Scientist: What makes this site hard to bind? The target is 2-amino-4-hydroxy-6-hydroxymethyldihydropteridine pyrophosphokinase, from unclassified Bacteroides.

Colleague: It is a mixed surface. Greasy side chains sit beside acidic and basic ones, and strands and loops expose backbone that wants hydrogen-bond partners. A binder has to cover the greasy parts without stranding the polar ones.

Scientist: Here are the sequences, the binder being a nanobody. Numbering runs sequentially along each chain, so it is not a standard antibody scheme.

Target: MHSCFICIGSNTYSEKNMELARKELQRFFPDIVFGKEVETKPLLFRKNLTPFHNQTGRFHSSQSSEEIKRTCKQIERQAGRMPEDKSKEIVKLDIDLVQYDDFILKPEDMQRPYMKG

Starting binder: QVQLVESGGGLVQAGGSLRLSCAASGNIRDYRIIGWYRQTPGSQRELVATIGYSPGNPAGNTNYVDSVKGRFTISGDNAKNTVYLQMSSLKPEDTAVYYCNLENFNGDVVIVYNYWGQGTQVTVSS

Backbone model:
């Protein structure tokens, strides 16, 4: 019943982790339409300059935004996030719910070049 | 500009079947979601079924609300720009105005152009 908009990103094992994300997101959100996958320069990173792979997705769900966020976090964990990854600027997989109906949940994500069309 | 025209509504006895059609014309994009919604008086429109298309998945990915799973099937004929809702084992609580919705996307699915049909009445008598 709610229109959902997500952003997917990975700078580590990105072919594997983006495929994992697409497969799992389609399983949980069966009508998902993915945008084109793009390679981008890391935003504000200094230690790890490996390019990101980014992809967007749109789907509908009767779930709350909190339930959807929990599912996104579950999928992120499947990519094997480690405690030290953040300090090393390793992003195996990030999945963010950036818009839920008219509510913009992640304004900074919406400002990135690949999010502006 | 896109226009959506629903058809196939009517009166049917409980347990019966109907097939709704949503014919789309105009600028229909490769990245899109088409949905069937329904509304009863005094309630908000509720999603019934969706089908999502992209160049990598031209056959479409479908989703259903739990109350219609196993009874309703959404499908498409891209050559005719038409989406169908096959409704079987109809119940009196399926009585509603059924609306077609199209969300057209650009290739990164960031920009959304949203269109609605006029609606078609479905009435299921007990």
């Amino acid at each position: 019943m709610h229109s959902c908009f997500i952003c997917i990103g990975s700078n580590t094992y990105s072919e594997k982790n983006m495929e994992l994300a697409r497969k799992e997101l389609q399983r949980f959100f069966p009508d998902i339409v993915f945008g084109k996958e793009v390679e981008t320069k890391p935003l504000l990173f200094r230690k790890n300059l490996t390019p990101f792979h980014n992809q967007t997705g749109r789907f509908h769900s009767s779930q709350s935004s909190e339930e959807i966020k929990r599912t996104c976090k579950q999928i992120e964990r499947q990519a094997g996030r480690m405690p030290e990854d953040k300090s090393k600027e390793i992003v195996k997989l990030d999945i963010d719910l950036v818009q839920y109906d008219d509510f913009i949940l992640k304004p900074e994500d919406m400002q990135r070049p690949y999010m502006k069309g | 500009q896109v226009q959506l025209v629903e058809s196939g509504g009517g009166l049917v006895q409980a347990g019966g079947s109907l097939r709704l059609s949503c014919a789309a014309s105009g600028n229909i994009r490769d990245y899109r979601i088409i949905g069937w919604y329904r509304q009863t008086p005094g309630s908000q429109r509720e999603l019934v079924a969706t089908i999502g298309y992209s160049p990598g998945n031209p056959a479409g990915n479908t989703n259903y609300v739990d109350s219609v799973k196993g009874r309703f099937t959404i499908s498409g004929d891209n050559a005719k720009n038409t989406v169908y809702l096959q409704m079987s084992s109809l119940k009196p609580e399926d009585t509603a105005v059924y609306y077609c919705n199209l969300e057209n996307f650009n290739g990164d699915v960031v920009i959304v152009y949203n269109y609605w049909g006029q609606g078609t009445q479905v009435t299921v008598s007990s």

Colleague: The structures are computed models, and whether a replacement strengthens, weakens or preserves binding is also computed, not measured.

Scientist: The starting design is the first baseline. Gly107 is in the binder's CDR3. Does the Gly107→Val mutant outperform it at binding?

Colleague: No, it is predicted to underperform by a large margin, so the baseline stays. Gly107 pairs backbone to backbone with the target's Lys36. With Val107 the model settles on no trustworthy pose, so the fate of that pairing is unknown. The added bulk is a possible cause.

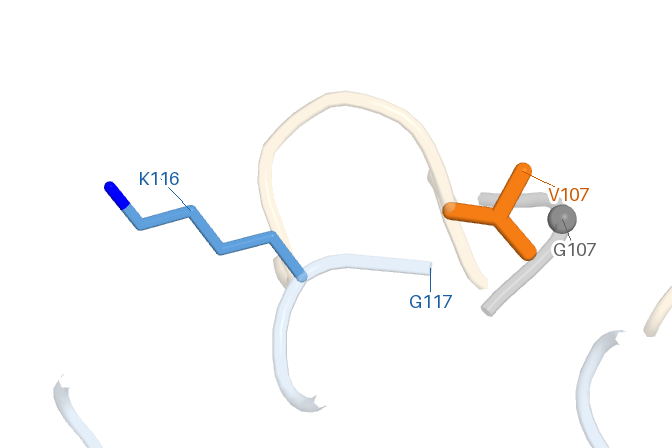
Gly107→Val near the target's Lys116 and Gly117, with the old side chain gray, the new one orange and the target blue. Here and below, any dashes link polar atoms that lie close in one sampled model; the text follows the consensus of the predictions, so the two can differ.

Scientist: Now CDR2. Say whether Gly52→Gln with Ser54→Thr raises binding.

Colleague: It doesn't; predicted binding drops sharply, and the baseline stands. Gly52 grazes the target's Asp31 and Val33, and Ser54 grazes Val33 and Phe34. The double mutant has no reliable pose to compare. Both new side chains are larger, which may crowd the loop, but the pair can't be separated.

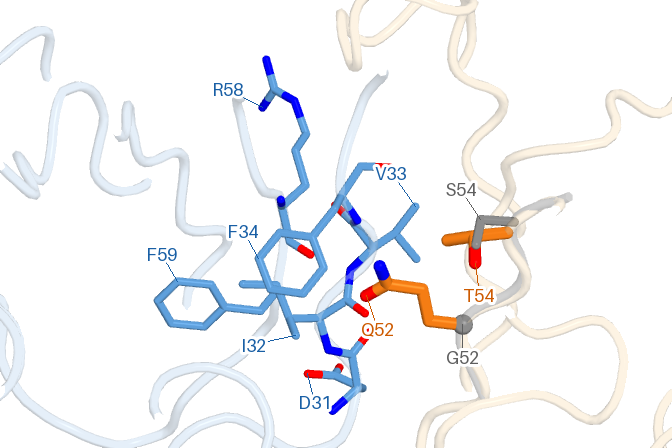
Gly52→Gln and Ser54→Thr, laid onto the earlier design's pose, near the target's Asp31, Val33, Phe34 and Arg58.

Scientist: Can Tyr53→Ile, also in CDR2, be regarded as beneficial for engagement of the target?

Colleague: Yes, it is predicted to be beneficial, by a clear step, and becomes the baseline. The contacts don't explain why. Tyr53 only grazes the target's Val33, and so does Ile53. Elsewhere, the binder's Ile33 gains packing on Arg58, while Glu103 loses its hydrogen bond to His60 and Val109 loses contact with Thr56 and Gly57.

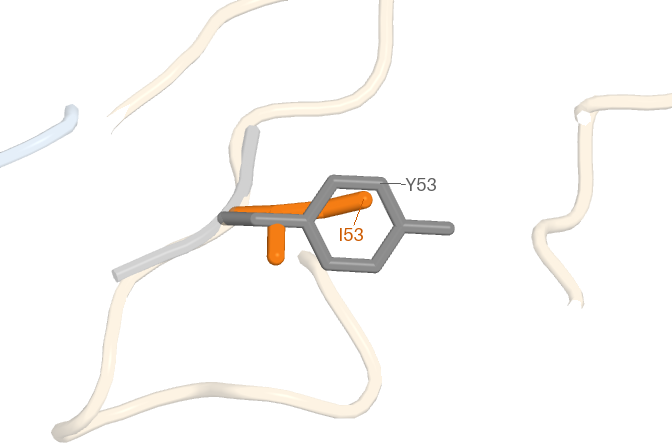
Tyr53→Ile, with no target residue close enough to be drawn.

Scientist: With Gly52→Thr and Glu103→Gln together, is binding to the target tightened or loosened?

Colleague: Loosened, and badly, by the prediction; the baseline keeps Gly52 and Glu103. In the baseline, Gly52 lies lightly against the target's Asp31 and Val33, and Glu103, in CDR3, lightly against Ser3 and His60. The mutant yields no dependable pose, so its contacts can't be read. Thr52 adds bulk and Gln103 removes a negative charge; either could be at fault.

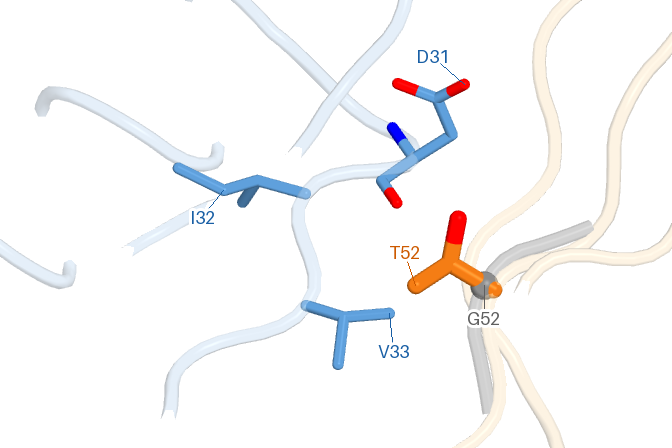
Gly52→Thr, laid onto the earlier design's pose, near the target's Asp31, Ile32 and Val33.

Scientist: Does binding survive Tyr31→Phe in CDR1 plus Ile53→Thr in CDR2 intact?

Colleague: No, it is predicted to weaken, so neither replacement is kept. Phe31 still covers the target's Val33 and Lys36 and adds Gly35, while Thr53 grazes Val33 just as Ile53 does. Glu103 regains its hydrogen bond to His60, but Ile33 loses Arg58. Phe lacks Tyr's hydroxyl and Thr is less greasy than Ile; the contacts don't say which matters.

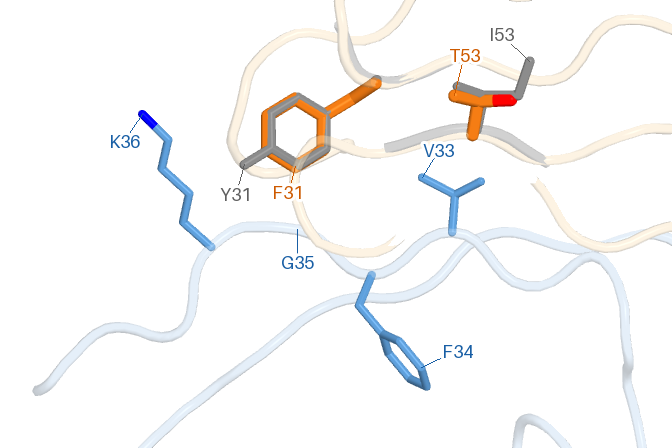
Tyr31→Phe and Ile53→Thr near the target's Val33, Phe34, Gly35 and Lys36.

Scientist: Back to position 52, on its own this time. Does the Gly52→Pro mutant outperform the baseline at binding?

Colleague: No, it is expected to fall far short, and the baseline is unchanged. Pro52 actually packs against the target's Asp31, which Gly52 merely grazes. Yet Ile33 loses Arg58, Thr50 loses His60 and Val65 loses Met1. Perhaps the bulkier, stiffer residue disturbs its surroundings, so the local gain costs more than it brings.

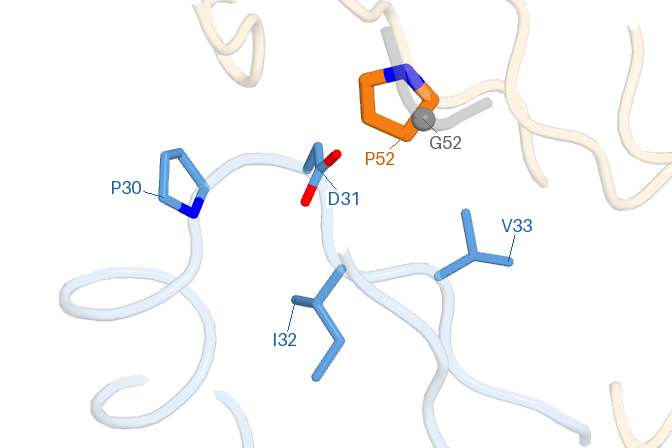
Gly52→Pro near the target's Pro30, Asp31, Ile32 and Val33.

Scientist: Say whether Asp108→Asn, in CDR3, raises binding.

Colleague: It does, clearly, in the prediction, and Asn108 joins the baseline. The backbone at 108 keeps its hydrogen bond to the target's Thr56. Asp108 also packs on Gly117; Asn108 instead has its side chain hydrogen-bonded to the backbone of Tyr114. A neutral amide probably suits exposed backbone here better than a full negative charge does. Other contacts shift both ways: Glu103 regains His60, for instance, while Thr50 loses it.

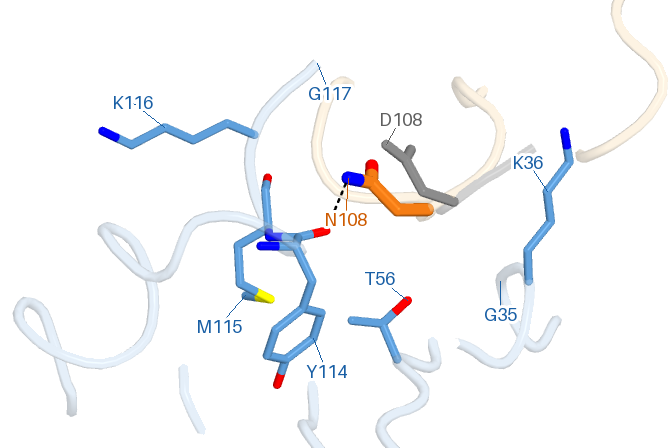
Asp108→Asn near the target's Lys36, Thr56, Tyr114, Lys116 and Gly117.

Scientist: Can Asn106→Arg, in the same loop, be regarded as beneficial for engagement of the target?

Colleague: No, it is predicted to be detrimental, and Asn106 stays in the baseline. Either side chain only skims the target's Gly117, so the long, charged Arg106 wins nothing there. Meanwhile Gly107 loses its backbone pairing with Lys36, Asn108 its backbone bond to Thr56, and Tyr31 its packing on Val33. Arg's size may be what disturbs the loop.

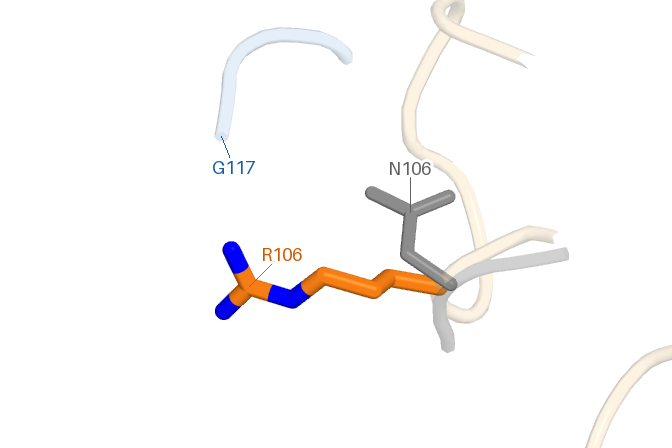
Asn106→Arg near the target's Gly117.

Scientist: With Gly56→Tyr, in CDR2, is binding to the target tightened or loosened?

Colleague: Seemingly neither; predicted binding is about level, and the baseline keeps Gly56. Gly56 has no lasting contact with the target, and neither does Tyr56 in this mutant. A large aromatic ring that finds no partner would be expected to add little.

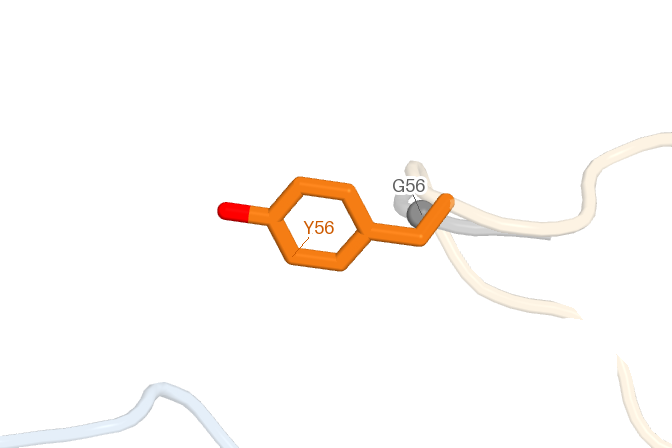
Gly56→Tyr, with no target residue close enough to be drawn.

Scientist: Does binding survive Phe105→Leu, in CDR3, intact?

Colleague: Yes, intact as far as the prediction shows, though with no gain, so Phe105 remains in the baseline. Phe105 packs on the target's Val33 and Arg58; Leu105 just brushes Arg58. Tyr31 also loses Val33 and Gly35. New contacts from Thr50 to His60 and from Asn61 to Asp31 and the backbone of Ile32 may offset this.

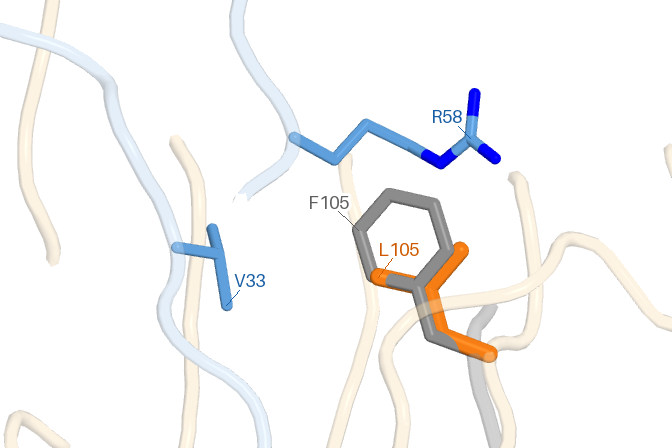
Phe105→Leu near the target's Val33 and Arg58.

Scientist: Does the mutant with Tyr31→Pro and Phe105→Trp outperform the baseline at binding?

Colleague: No, it is predicted to do far worse, and the baseline holds. Trp105 keeps Phe105's packing on the target's Val33 and Arg58. Tyr31 covers Val33, Phe34, Gly35 and Lys36, whereas Pro31 merely touches Val33. Pro has no aromatic ring to spread over that patch, a likely part of the loss. The CDR3 backbone bonds to Lys36 and Thr56 go too, so the blame can't be assigned.

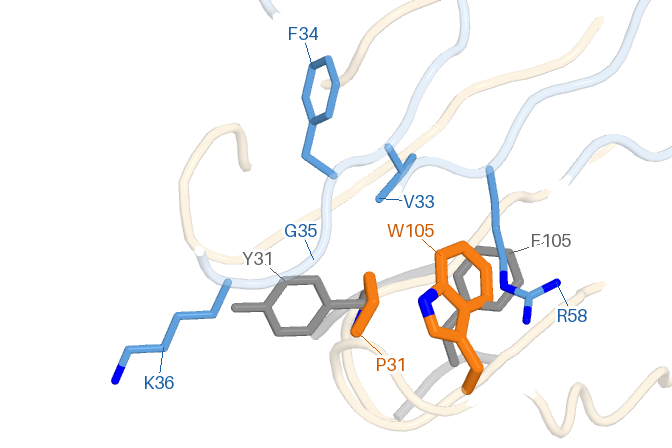
Tyr31→Pro and Phe105→Trp near the target's Val33, Phe34, Gly35, Lys36 and Arg58.

Scientist: Say whether Val112→Trp, towards the end of CDR3, raises binding.

Colleague: It doesn't; it lowers predicted binding severely, and Val112 stays. Val112 packs on the target's Arg58, but Trp112 hardly meets it. Phe105 also loses Val33, and Val65 loses Met1. Trp is probably too big for the space that Val fills.

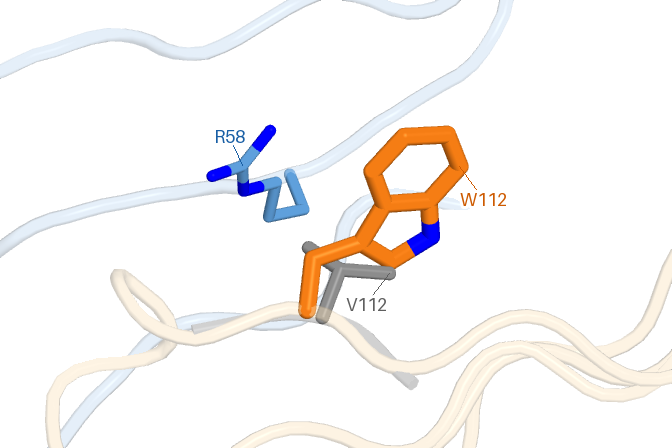
Val112→Trp near the target's Arg58.

Scientist: Can Ile33→Val, in CDR1, be regarded as beneficial for engagement of the target?

Colleague: No, it is predicted to be strongly detrimental, so the baseline keeps Ile33. Ile33 packs on the target's Val33, Arg58 and His60. Val33 of the binder only grazes the target's Val33 and His60, and misses Arg58. Being one carbon shorter, it likely fills the space less well. Thr50 picks up His60, evidently not enough to compensate.

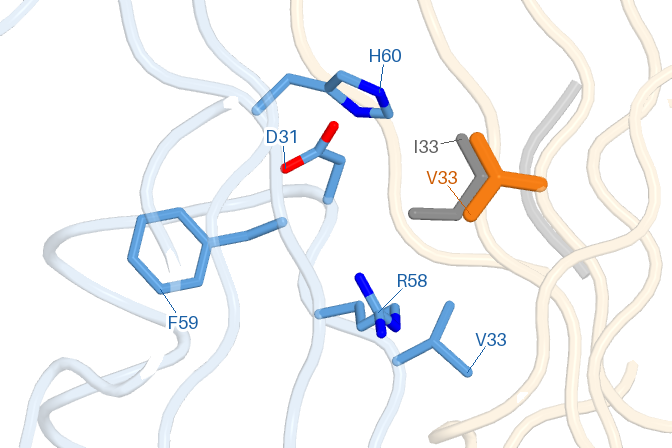
Ile33→Val near the target's Asp31, Val33, Arg58 and His60.

Scientist: Tyr56 again, now paired with Ser54→Gly. With Ser54→Gly and Gly56→Tyr, is binding to the target tightened or loosened?

Colleague: Tightened, clearly, by the prediction, and the pair enters the baseline. Gly54 still skims the target's Val33, giving up Ser54's light touch on Phe34. Tyr56 now packs on Arg22 and Phe34 and hydrogen-bonds to Gln55, contacts it lacks when introduced alone. Small, flexible Gly54 may let the ring settle there, but Ser54→Gly is never tested by itself.

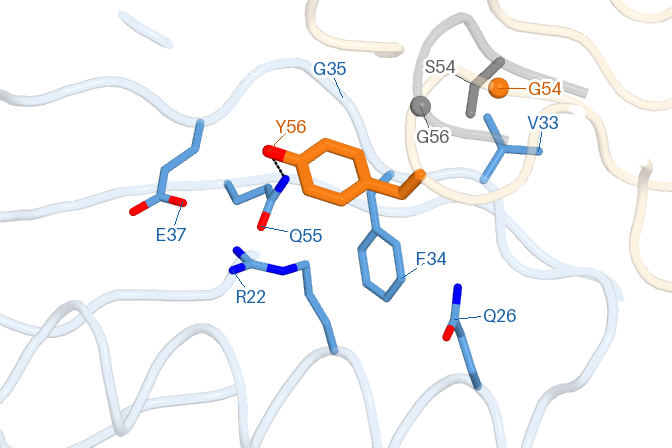
Ser54→Gly and Gly56→Tyr near the target's Arg22, Val33, Phe34 and Gln55.

Scientist: Does binding survive Thr50→Leu, in CDR2, intact?

Colleague: No, it is predicted to weaken greatly, and Thr50 stays in the baseline. Thr50 both packs on and hydrogen-bonds to the target's Asp31. Leu50 packs on Asp31 and His60 but has no such bond. Setting a greasy side chain against an acid without a polar partner is a plausible reason for the loss.

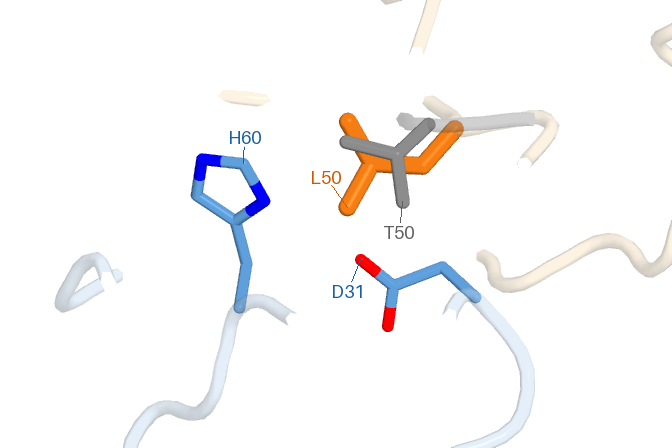
Thr50→Leu near the target's Asp31 and His60.

Scientist: Does the mutant with Tyr31→Val and Gly54→Met outperform the baseline at binding?

Colleague: No, it is predicted to underperform, and the baseline stands. Val31 keeps the target's Val33 but drops Phe34 and Gly35. Met54 packs on Val33 and Phe34, while Tyr56 loses Arg22, Phe34 and Gln55 altogether. Met54 may be displacing the ring from Phe34, though the smaller Val31 could also contribute.

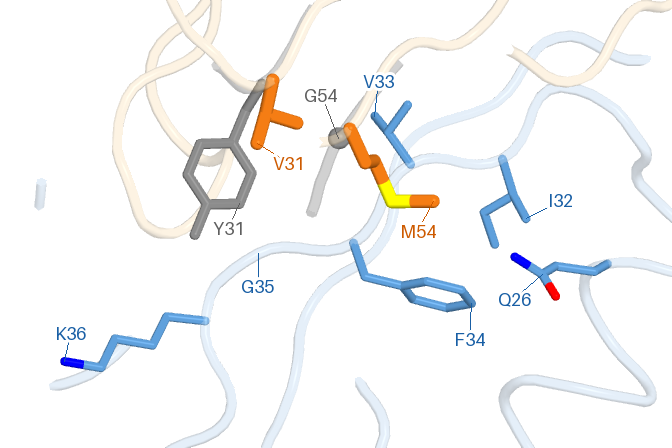
Tyr31→Val and Gly54→Met near the target's Val33, Phe34, Gly35 and Lys36.

Scientist: So which design comes out best overall?

Colleague: The baseline carrying Tyr53→Ile, Asp108→Asn, Ser54→Gly and Gly56→Tyr. It is predicted to bind far better than the starting design.

Final binder: QVQLVESGGGLVQAGGSLRLSCAASGNIRDYRIIGWYRQTPGSQRELVATIGIGPYNPAGNTNYVDSVKGRFTISGDNAKNTVYLQMSSLKPEDTAVYYCNLENFNGNVVIVYNYWGQGTQVTVSS

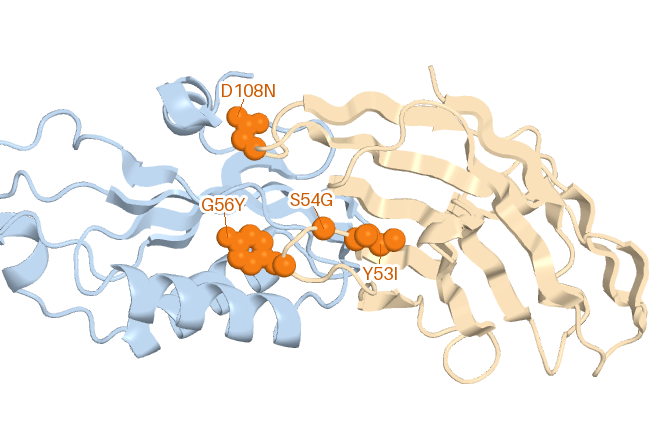
The whole final complex, with the target pale blue, the binder pale orange and the side chains that differ from the start shown as orange spheres.

Scientist: What does this target want from a binder, then?

Colleague: The predictions favor snug, greasy side chains around the target's Val33 and Arg58: Ile at 33 and Val at 112, since a shorter residue at the first and a much larger one at the second both cost dearly. Position 105 is more forgiving, as Leu does about as well as Phe. Tyr31 looks worth keeping over Val33 to Gly35, though Phe, Pro and Val were each tried there only alongside another replacement.

Scientist: And the polar positions?

Colleague: They favor Thr50 for Asp31, and Asn108, a neutral side chain that can reach the backbone at Tyr114 and Lys116. Tyr56 is favored for Arg22, Phe34 and Gln55, but only in company with Gly54.

Scientist: What should be avoided?

Colleague: Bulk at 52, where Gln, Thr and Pro all do far worse, Pro even on its own. Val at 107 and Arg at 106 are also disfavored, next to the CDR3 backbone that pairs with Lys36 and Thr56. Ile53 is favored over Tyr, for reasons the contacts leave open.